# A helical minibinder against the thioesterase YigI

Target, the bacterial medium/long-chain acyl-CoA thioesterase YigI: MDLSPRDPDWSDRVKASFASQKFMAHLGAQIAHLSPGAVDLELKMAPELTQQHGFFHAGATSAIADSAAGYAALSLFEAGAGVLTTEYKINLLNPASQTVLLARGRVIKPGRTLTIARSDVYGLDDGSQVHVATGLFTLMSVSGVKD

Starting minibinder, 94 residues: GQEEVMDFLEMLENSFEEKLARAEEKEHEEEMEQLRKIIENIQEFRKKHKGGEAPEEEFYEEFQEFWREFMRLAYELAVIQEKIDEEEEEEKNQ

The two are predicted to dock like this:
């Protein structure tokens, strides 16, 4: 499968889009890996991200999973195109009790209109990892500024 | 609310009209026909709910039916686009 980016500025565009996304900044998420069709997002534990018992809130887990898949898809889109998640399913596999979450977004099937990506979220503690969630995402390329 | 959904659908229609324009420039007839179906599907839903008069429950039930058909058409478009991409790649290798 050929994951060649269509936009020669893909890397800078993904980085700029991520940096401008206030929600990711609010969560404290960071890009941990970036290559064509592949984005890893890392999220450190913080009190505002937890449930009553100190686990990562499922909302935080789902947010980084979606963003990792979306940016993985965006890395392959033509210049000027944005990304819209049109369908997804996420299964929570284990409690997120670790100190870091790592979301690995990977394109499975690129396309000019629809891209299929998976995102896997891992909890990390001292060299061990736990598979916290897995999701399958349909990403749509949406063009142009209407206004 | 219904208004925000309708604004989203306007953006979506415009995005697909841009895709249609590109397909027209390249004279990809099957792609053009599928894109027209998608655009008509969006336009029909927007026209039906333009006034915001439907009860909220009815609006979202009808939106779900619309969205299922929209996605079915979008997946069919993806198949058509894959065929075009394969043909263009084969032509480049000749």
């Amino acid at each position: 499968m050929d994951l060649s980016p269509r936009d020669p500025d893909w890397s800078d565009r993904v980085k700029a889009s991520f940096a401008s996304q206030k929600f990711m900044a609010h969560l404290g998420a960071q890009i941990a890996h970036l290559s064509p069709g592949a984005v890893d997002l890392e999220l450190k534990m913080a009190p505002e991200l937890t449930q009553q018992h100190g686990f990562f809130h499922a909302g935080a887990t789902s947010a980084i999973a979606d963003s990792a898949a979306g940016y993985a898809a965006l890395s392959l889109f033509e210049a000027g195109a944005g990304v819209l998640t049109t369908e997804y399913k996420i299964n929570l596999l284990n409690p997120a009790s670790q100190t870091v979450l790592l979301a690995r977004g990977r394109v499975i099937k690129p396309g000019r209109t629809l891209t299929i990506a998976r995102s896997d979220v891992y909890g990390l503690d001292d060299g061990s990892q736990v598979h916290v969630a897995t999701g399958l995402f349909t990403l749509m390329s949406v063009s142009g500024v209407k206004d | 609310g219904q208004e925000e959904v309708m604004d989203f659908l306007e953006m979506l229609e415009n995005s697909f009209e841009e895709k249609l324009a590109r397909a027209e420039e390249k004279e990809h007839e099957e792609e053009m026909e599928q894109l027209r179906k998608i655009i008509e599907n969006i336009q029909e839903f927007r026209k039906k709910h333009k006034g915001g008069e439907a009860p909220e429950e009815e609006f979202y039930e009808e939106f779900q039916e619309f969205w299922r058909e929209f996605m079915r058409l979008a997946y069919e478009l993806a198949v058509i686009q894959e065929k075009i991409d394969e043909e263009e790649e084969e032509e480049k290798n000749q």

The site spanned several target strands, bearing Leu84, Thr86, Glu87, Lys109, Leu114, Thr138 and Met140 to Val142, and the adjoining loops at Gly111 to Thr113 and Ser143. The binder met this surface with helices 1 and 3.

No experimental measurements were used; all structures and binding effects were computational predictions. Each mutant was built on and compared with the template, the best design at that point.

## Along the two contact helices

Once F16N was introduced, the predicted interaction between binder and target weakened. Phe16, on binder helix 1, had rested against target Thr113 and Met140, whereas asparagine found no lasting partner. A small polar amide probably could not replace the ring's cover over these side chains. The starting design remained the template.

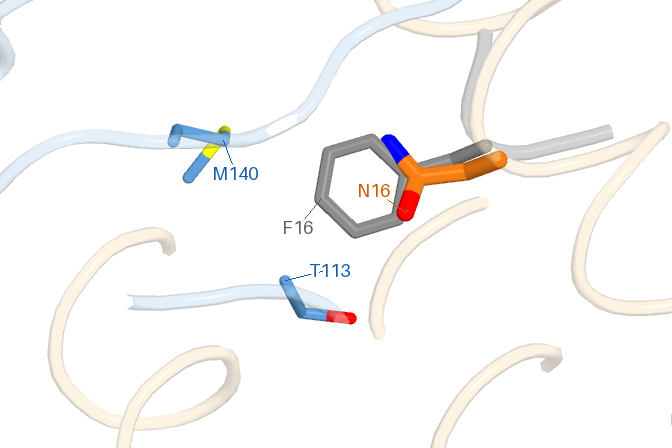
F16N beside target Thr113 and Met140, with the old side chain in gray, the new one in orange and target residues in blue. The close-ups each come from a single predicted structure, whose polar contacts are dashed; the description keeps to bonds found in a majority of the models.

S15T likely left complex formation about unaffected and was not kept. Like serine, threonine at this helix 1 position touched target Val142 and hydrogen-bonded to the backbone of target Ser143. A further hydrogen bond to Ser143 brought no clear benefit, suggesting that either small hydroxyl side chain would serve.

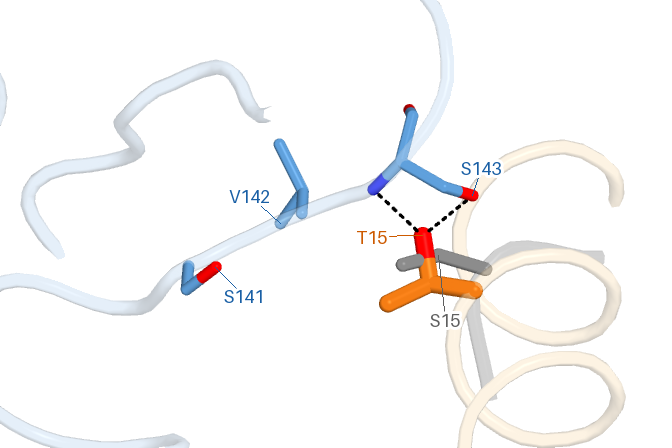
S15T with target Ser141, Val142 and Ser143.

With D85E, the modelled hold of the binder on the target was essentially unchanged. The longer acid on helix 3 preserved the packing and salt bridge with target Arg112 and also reached target Arg6. Exposed ion pairs often add little in water, which may explain the tie. The template kept Asp85.

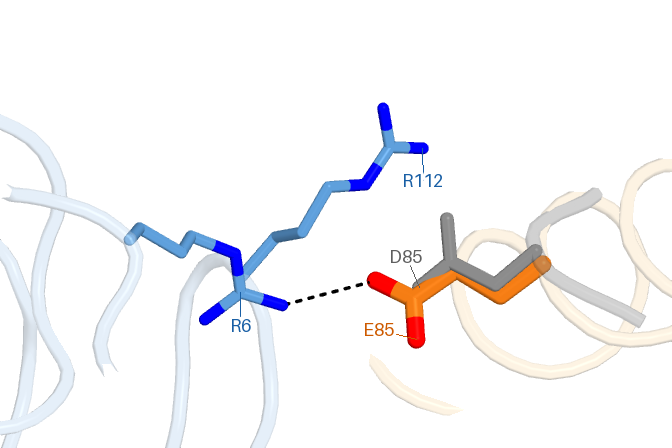
D85E with target Arg6 and Arg112.

For the A78Q+E82D mutant, the predicted affinity improved, and it became the template. On binder helix 3, Ala78 had contacted only target Leu114. Glutamine also lay against target Gly111 and hydrogen-bonded to the backbone of target Thr113 and Leu114, while binder Asp82 maintained the salt bridge to target Lys109. An amide pairing with exposed backbone was a plausible source of the gain, but neither replacement was tested alone.

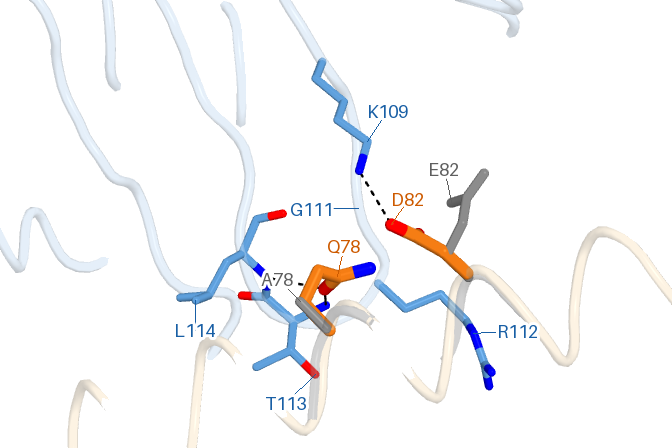
A78Q+E82D with target Lys109 and Gly111 to Leu114.

S15M yielded a binder predicted to grip the target less firmly than the template did, and it was dropped. Methionine still touched target Val142 but had no hydroxyl for the backbone of target Ser143. Binder Lys19 also lost its hydrogen bond to the backbone of target Ser141. Together with the threonine result, this suggested that a small polar residue let helix 1 sit close to the target's main chain.

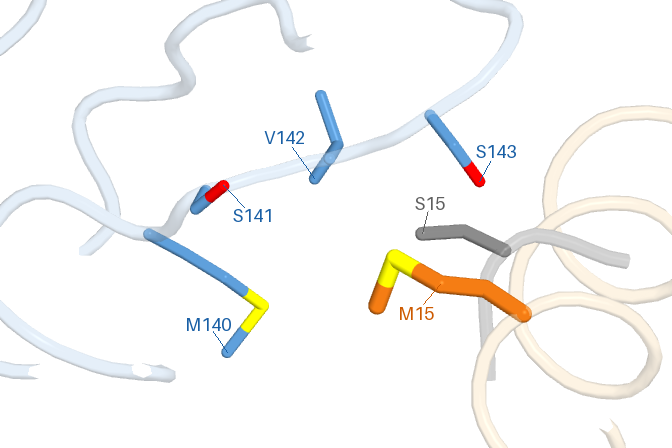
S15M with target Met140 to Ser143.

## The strand surface and the Thr113 loop

Once E31Y+M71Y was introduced, the computed interaction weakened sharply, and the pair was discarded. In the template, Glu31 on binder helix 2 had formed a salt bridge with target Arg112, and Met71 on helix 3 had lain across target Thr86 and Glu87. The mutant could not be placed reliably on the target, so its contacts were unknown. Lost charge, crowding by a rigid ring, or both could have been responsible.

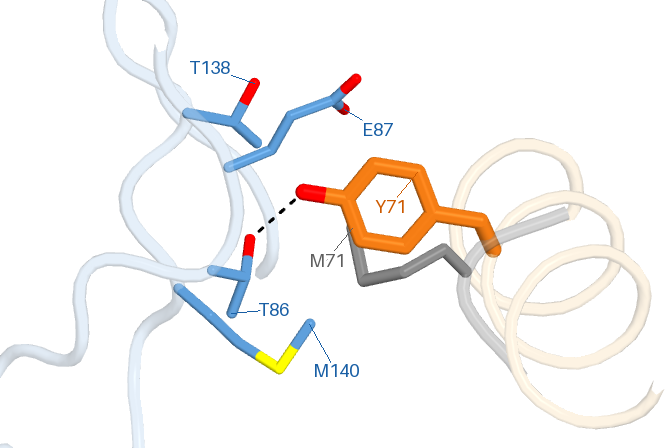
M71Y with target Thr86, Glu87, Thr138 and Met140.

L77V likely made little difference to complex formation, and the template kept leucine. Both side chains reached target Thr113 from helix 3, so a smaller aliphatic group appeared sufficient there.

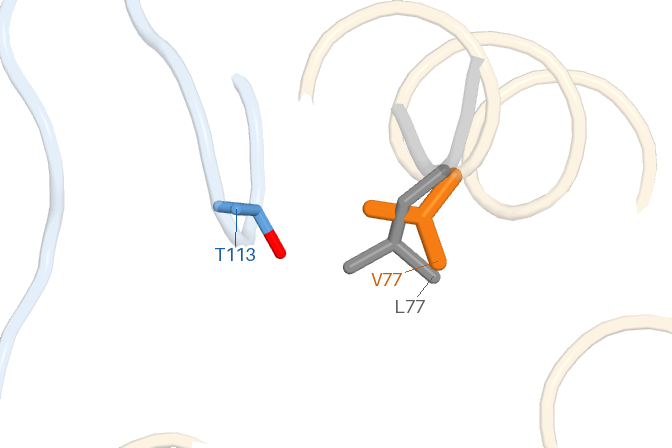
L77V with target Thr113.

With K19E+F70K, the binder's predicted hold loosened greatly, and neither replacement was retained. Binder Glu19 exchanged lysine's hydrogen bond to the target Ser141 backbone for one to target Thr113. On helix 3, Lys70 only grazed target Met140, which phenylalanine had covered, and binder Phe16 lost contact with target Thr113. Putting a charge on a nonpolar patch was a likely cost, although the charge reversal at position 19 could also have contributed.

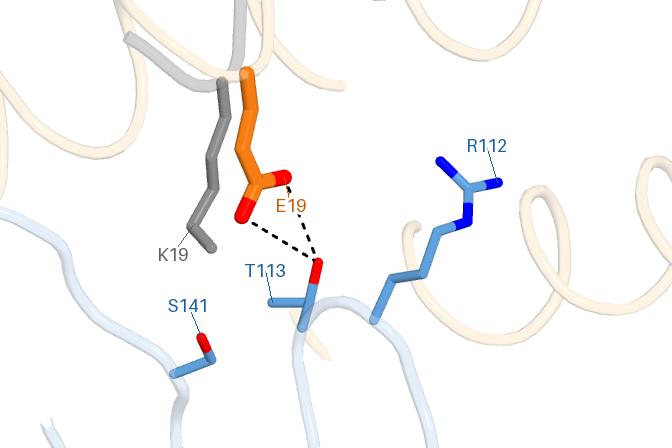
K19E with target Arg112, Thr113 and Ser141.

For the K19Y mutant, the computed affinity held about steady. Tyrosine preserved the bond to the target Ser141 backbone, added hydrogen bonds to that residue's side chain and the target Ser143 backbone, and leaned on Ser143. The richer contacts did not explain the flat result, and Lys19 stayed in the template.

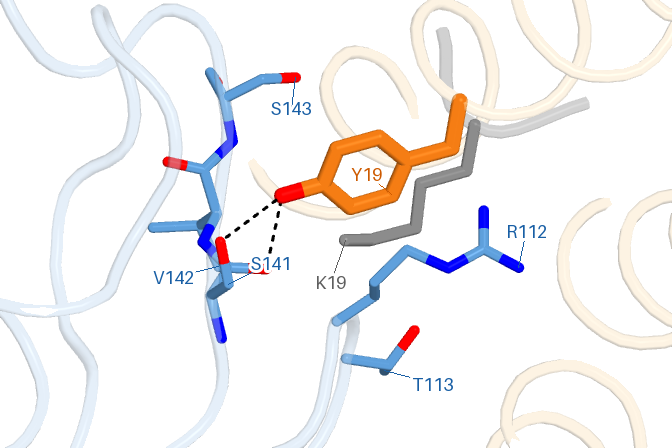
K19Y with target Arg112, Thr113 and Ser141 to Ser143.

L77W+Q78L yielded a binder expected to grip far less firmly than the template, and it was set aside. No trustworthy bound arrangement emerged. Leucine could not have supplied the hydrogen bonds from binder Gln78 to the backbone of target Thr113 and Leu114, and tryptophan may have been too bulky where binder Leu77 had met Thr113. These possible costs were not separated.

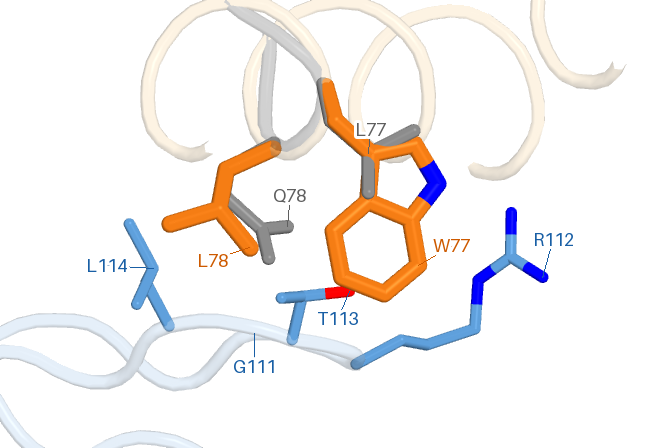
L77W+Q78L laid onto the template's pose, with target Gly111 to Leu114.

## Around Leu84, Arg112 and Ser143 of the target

Once F8Y was introduced, the modelled interaction persisted much as before, and the template was unchanged. Phe8 on binder helix 1 had touched target Leu84, while tyrosine made no consistent contact. The ring's packing there therefore seemed to contribute little.

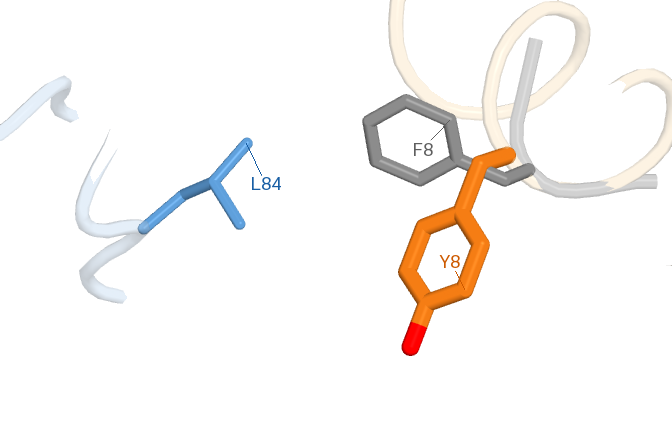
F8Y with target Leu84.

H28W likely favored complex formation and was carried forward. His28, in the binder loop before helix 2, had had no stable partner on the target. Tryptophan lay against target Arg112, and binder Asp85 regained its packing on the same residue, while binder Ser15 gained packing on target Ser143. A broad indole suits the flat, charged end and aliphatic stem of arginine, which may account for the gain.

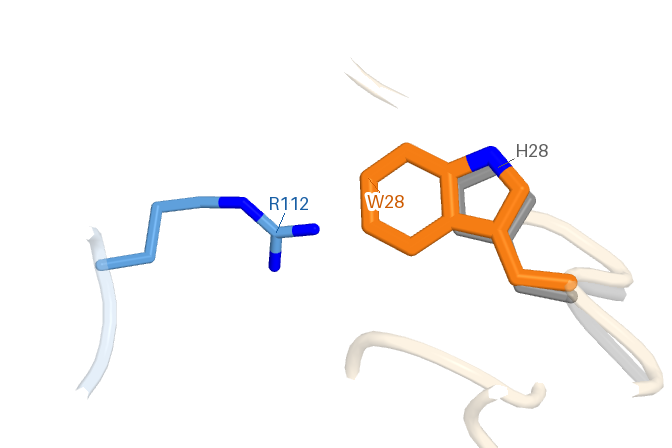
H28W with target Arg112.

With S15T+I84N, the predicted hold stayed about the same, and the pair was not adopted. Binder Thr15 again kept the backbone bond to target Ser143 and added one to its side chain. On helix 3, Ile84 had made no regular target contact, and asparagine merely brushed target Arg112, consistent with a peripheral position.

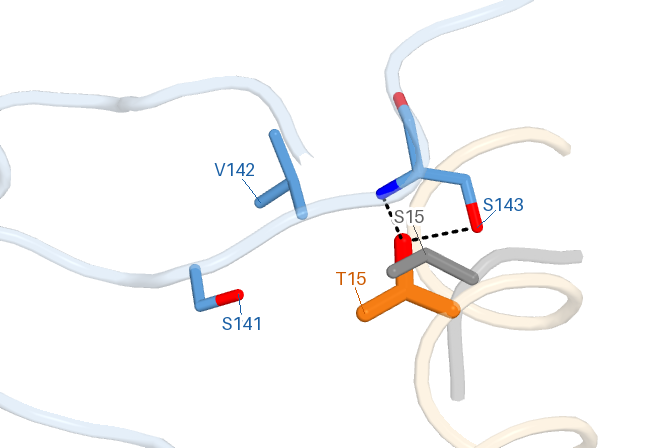
S15T with target Ser141, Val142 and Ser143.

For the K19S mutant, the predicted affinity was little changed, so lysine remained. Serine lost the hydrogen bond to the target Ser141 backbone and formed no steady contact in its place, though binder Ser15 gained a bond to target Ser143. Since tyrosine had also tied, contacts from position 19 appeared to matter little.

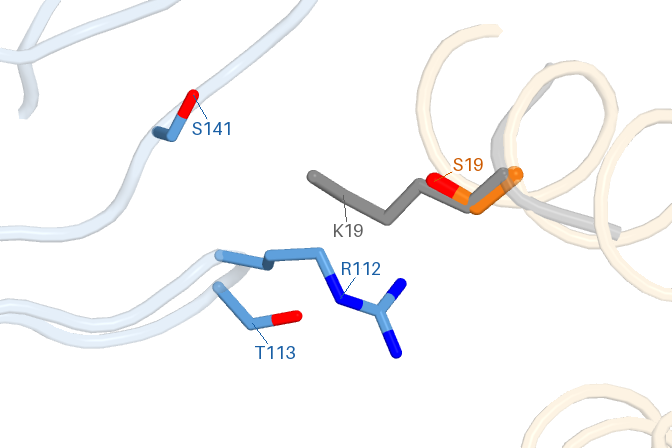
K19S with target Arg112, Thr113 and Ser141.

F8L yielded a binder computed to grip the target more firmly, and it became the template. Leucine made only glancing contact with target Leu84, so local packing did not explain the result. Elsewhere, binder Met11 gained contact with target Val142, and binder Trp67 hydrogen-bonded to the backbone of target Thr86. A side chain smaller than phenylalanine or tyrosine may have let the helices settle more favorably.

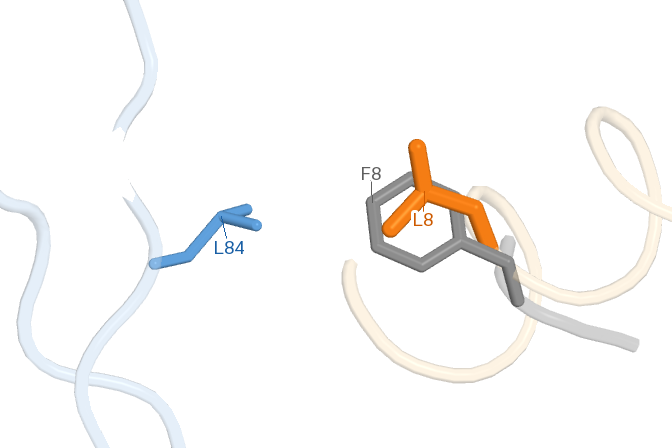
F8L with target Leu84.

Once Q81L was introduced, the predicted interaction weakened, and the template kept glutamine. Leucine on helix 3 still rested on target Arg112 but gave up the hydrogen bonds to the backbone and side chain of target Thr113. The salt bridge from binder Glu31 to Arg112 also disappeared. Packing alone was apparently no substitute for the amide at this loop.

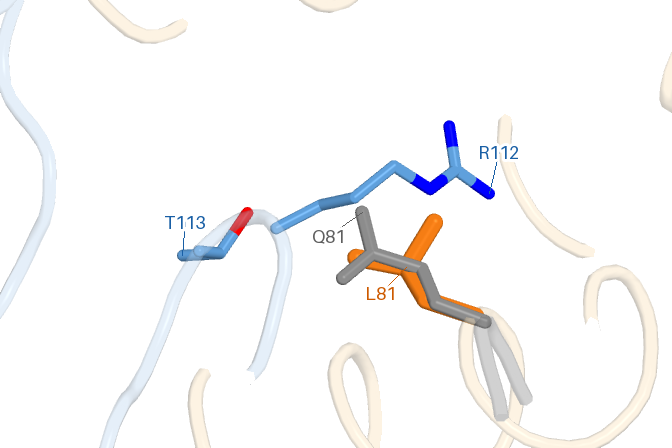
Q81L with target Arg112 and Thr113.

## The whole interface

The best design carried F8L+H28W+A78Q+E82D. It was predicted to bind far better than the starting design, with a confidently modelled interface.

Final sequence: GQEEVMDLLEMLENSFEEKLARAEEKEWEEEMEQLRKIIENIQEFRKKHKGGEAPEEEFYEEFQEFWREFMRLAYELQVIQDKIDEEEEEEKNQ

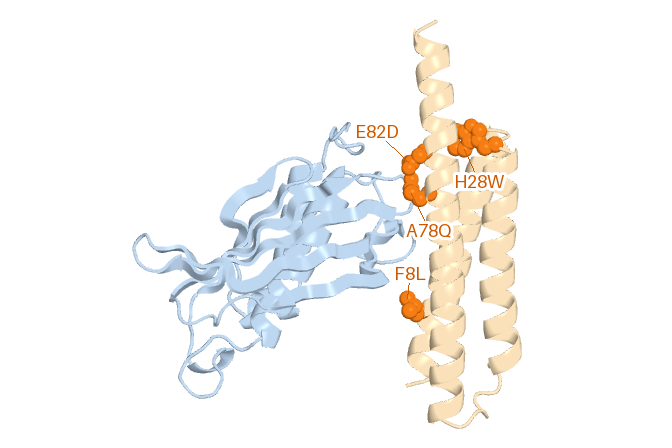
The final complex, with the target in pale blue, the binder in pale orange and the side chains that differ from the start as orange spheres.

The predictions favored nonpolar cover over the target strands and polar partners for the exposed backbone beside them. Binder Phe16 and Phe70 covered target Met140, and binder Trp67 and Met71 covered target Thr86. Binder Tyr75 lay on target Leu114 and hydrogen-bonded to target Glu87 and Thr138, although neither it nor Trp67 was varied.

At the target's Gly111 to Leu114 segment, the favored binder offered glutamines at 78 and 81, the former introduced together with Asp82 opposite target Lys109. It surrounded target Arg112 with a tryptophan at 28 and acids at 31 and 85. On helix 1, the models preferred serine or threonine to methionine at 15, and leucine to either ring tried at 8. Tyrosine or serine at 19, valine at 77 and glutamate at 85 were tolerated without benefit.

The predictions argued against a small polar residue at binder position 16 and against nonpolar replacements for the hydrogen-bonding side chains at 15 and 81. The largest predicted losses came from E31Y+M71Y, K19E+F70K and L77W+Q78L, and those warnings applied to each pair as a whole.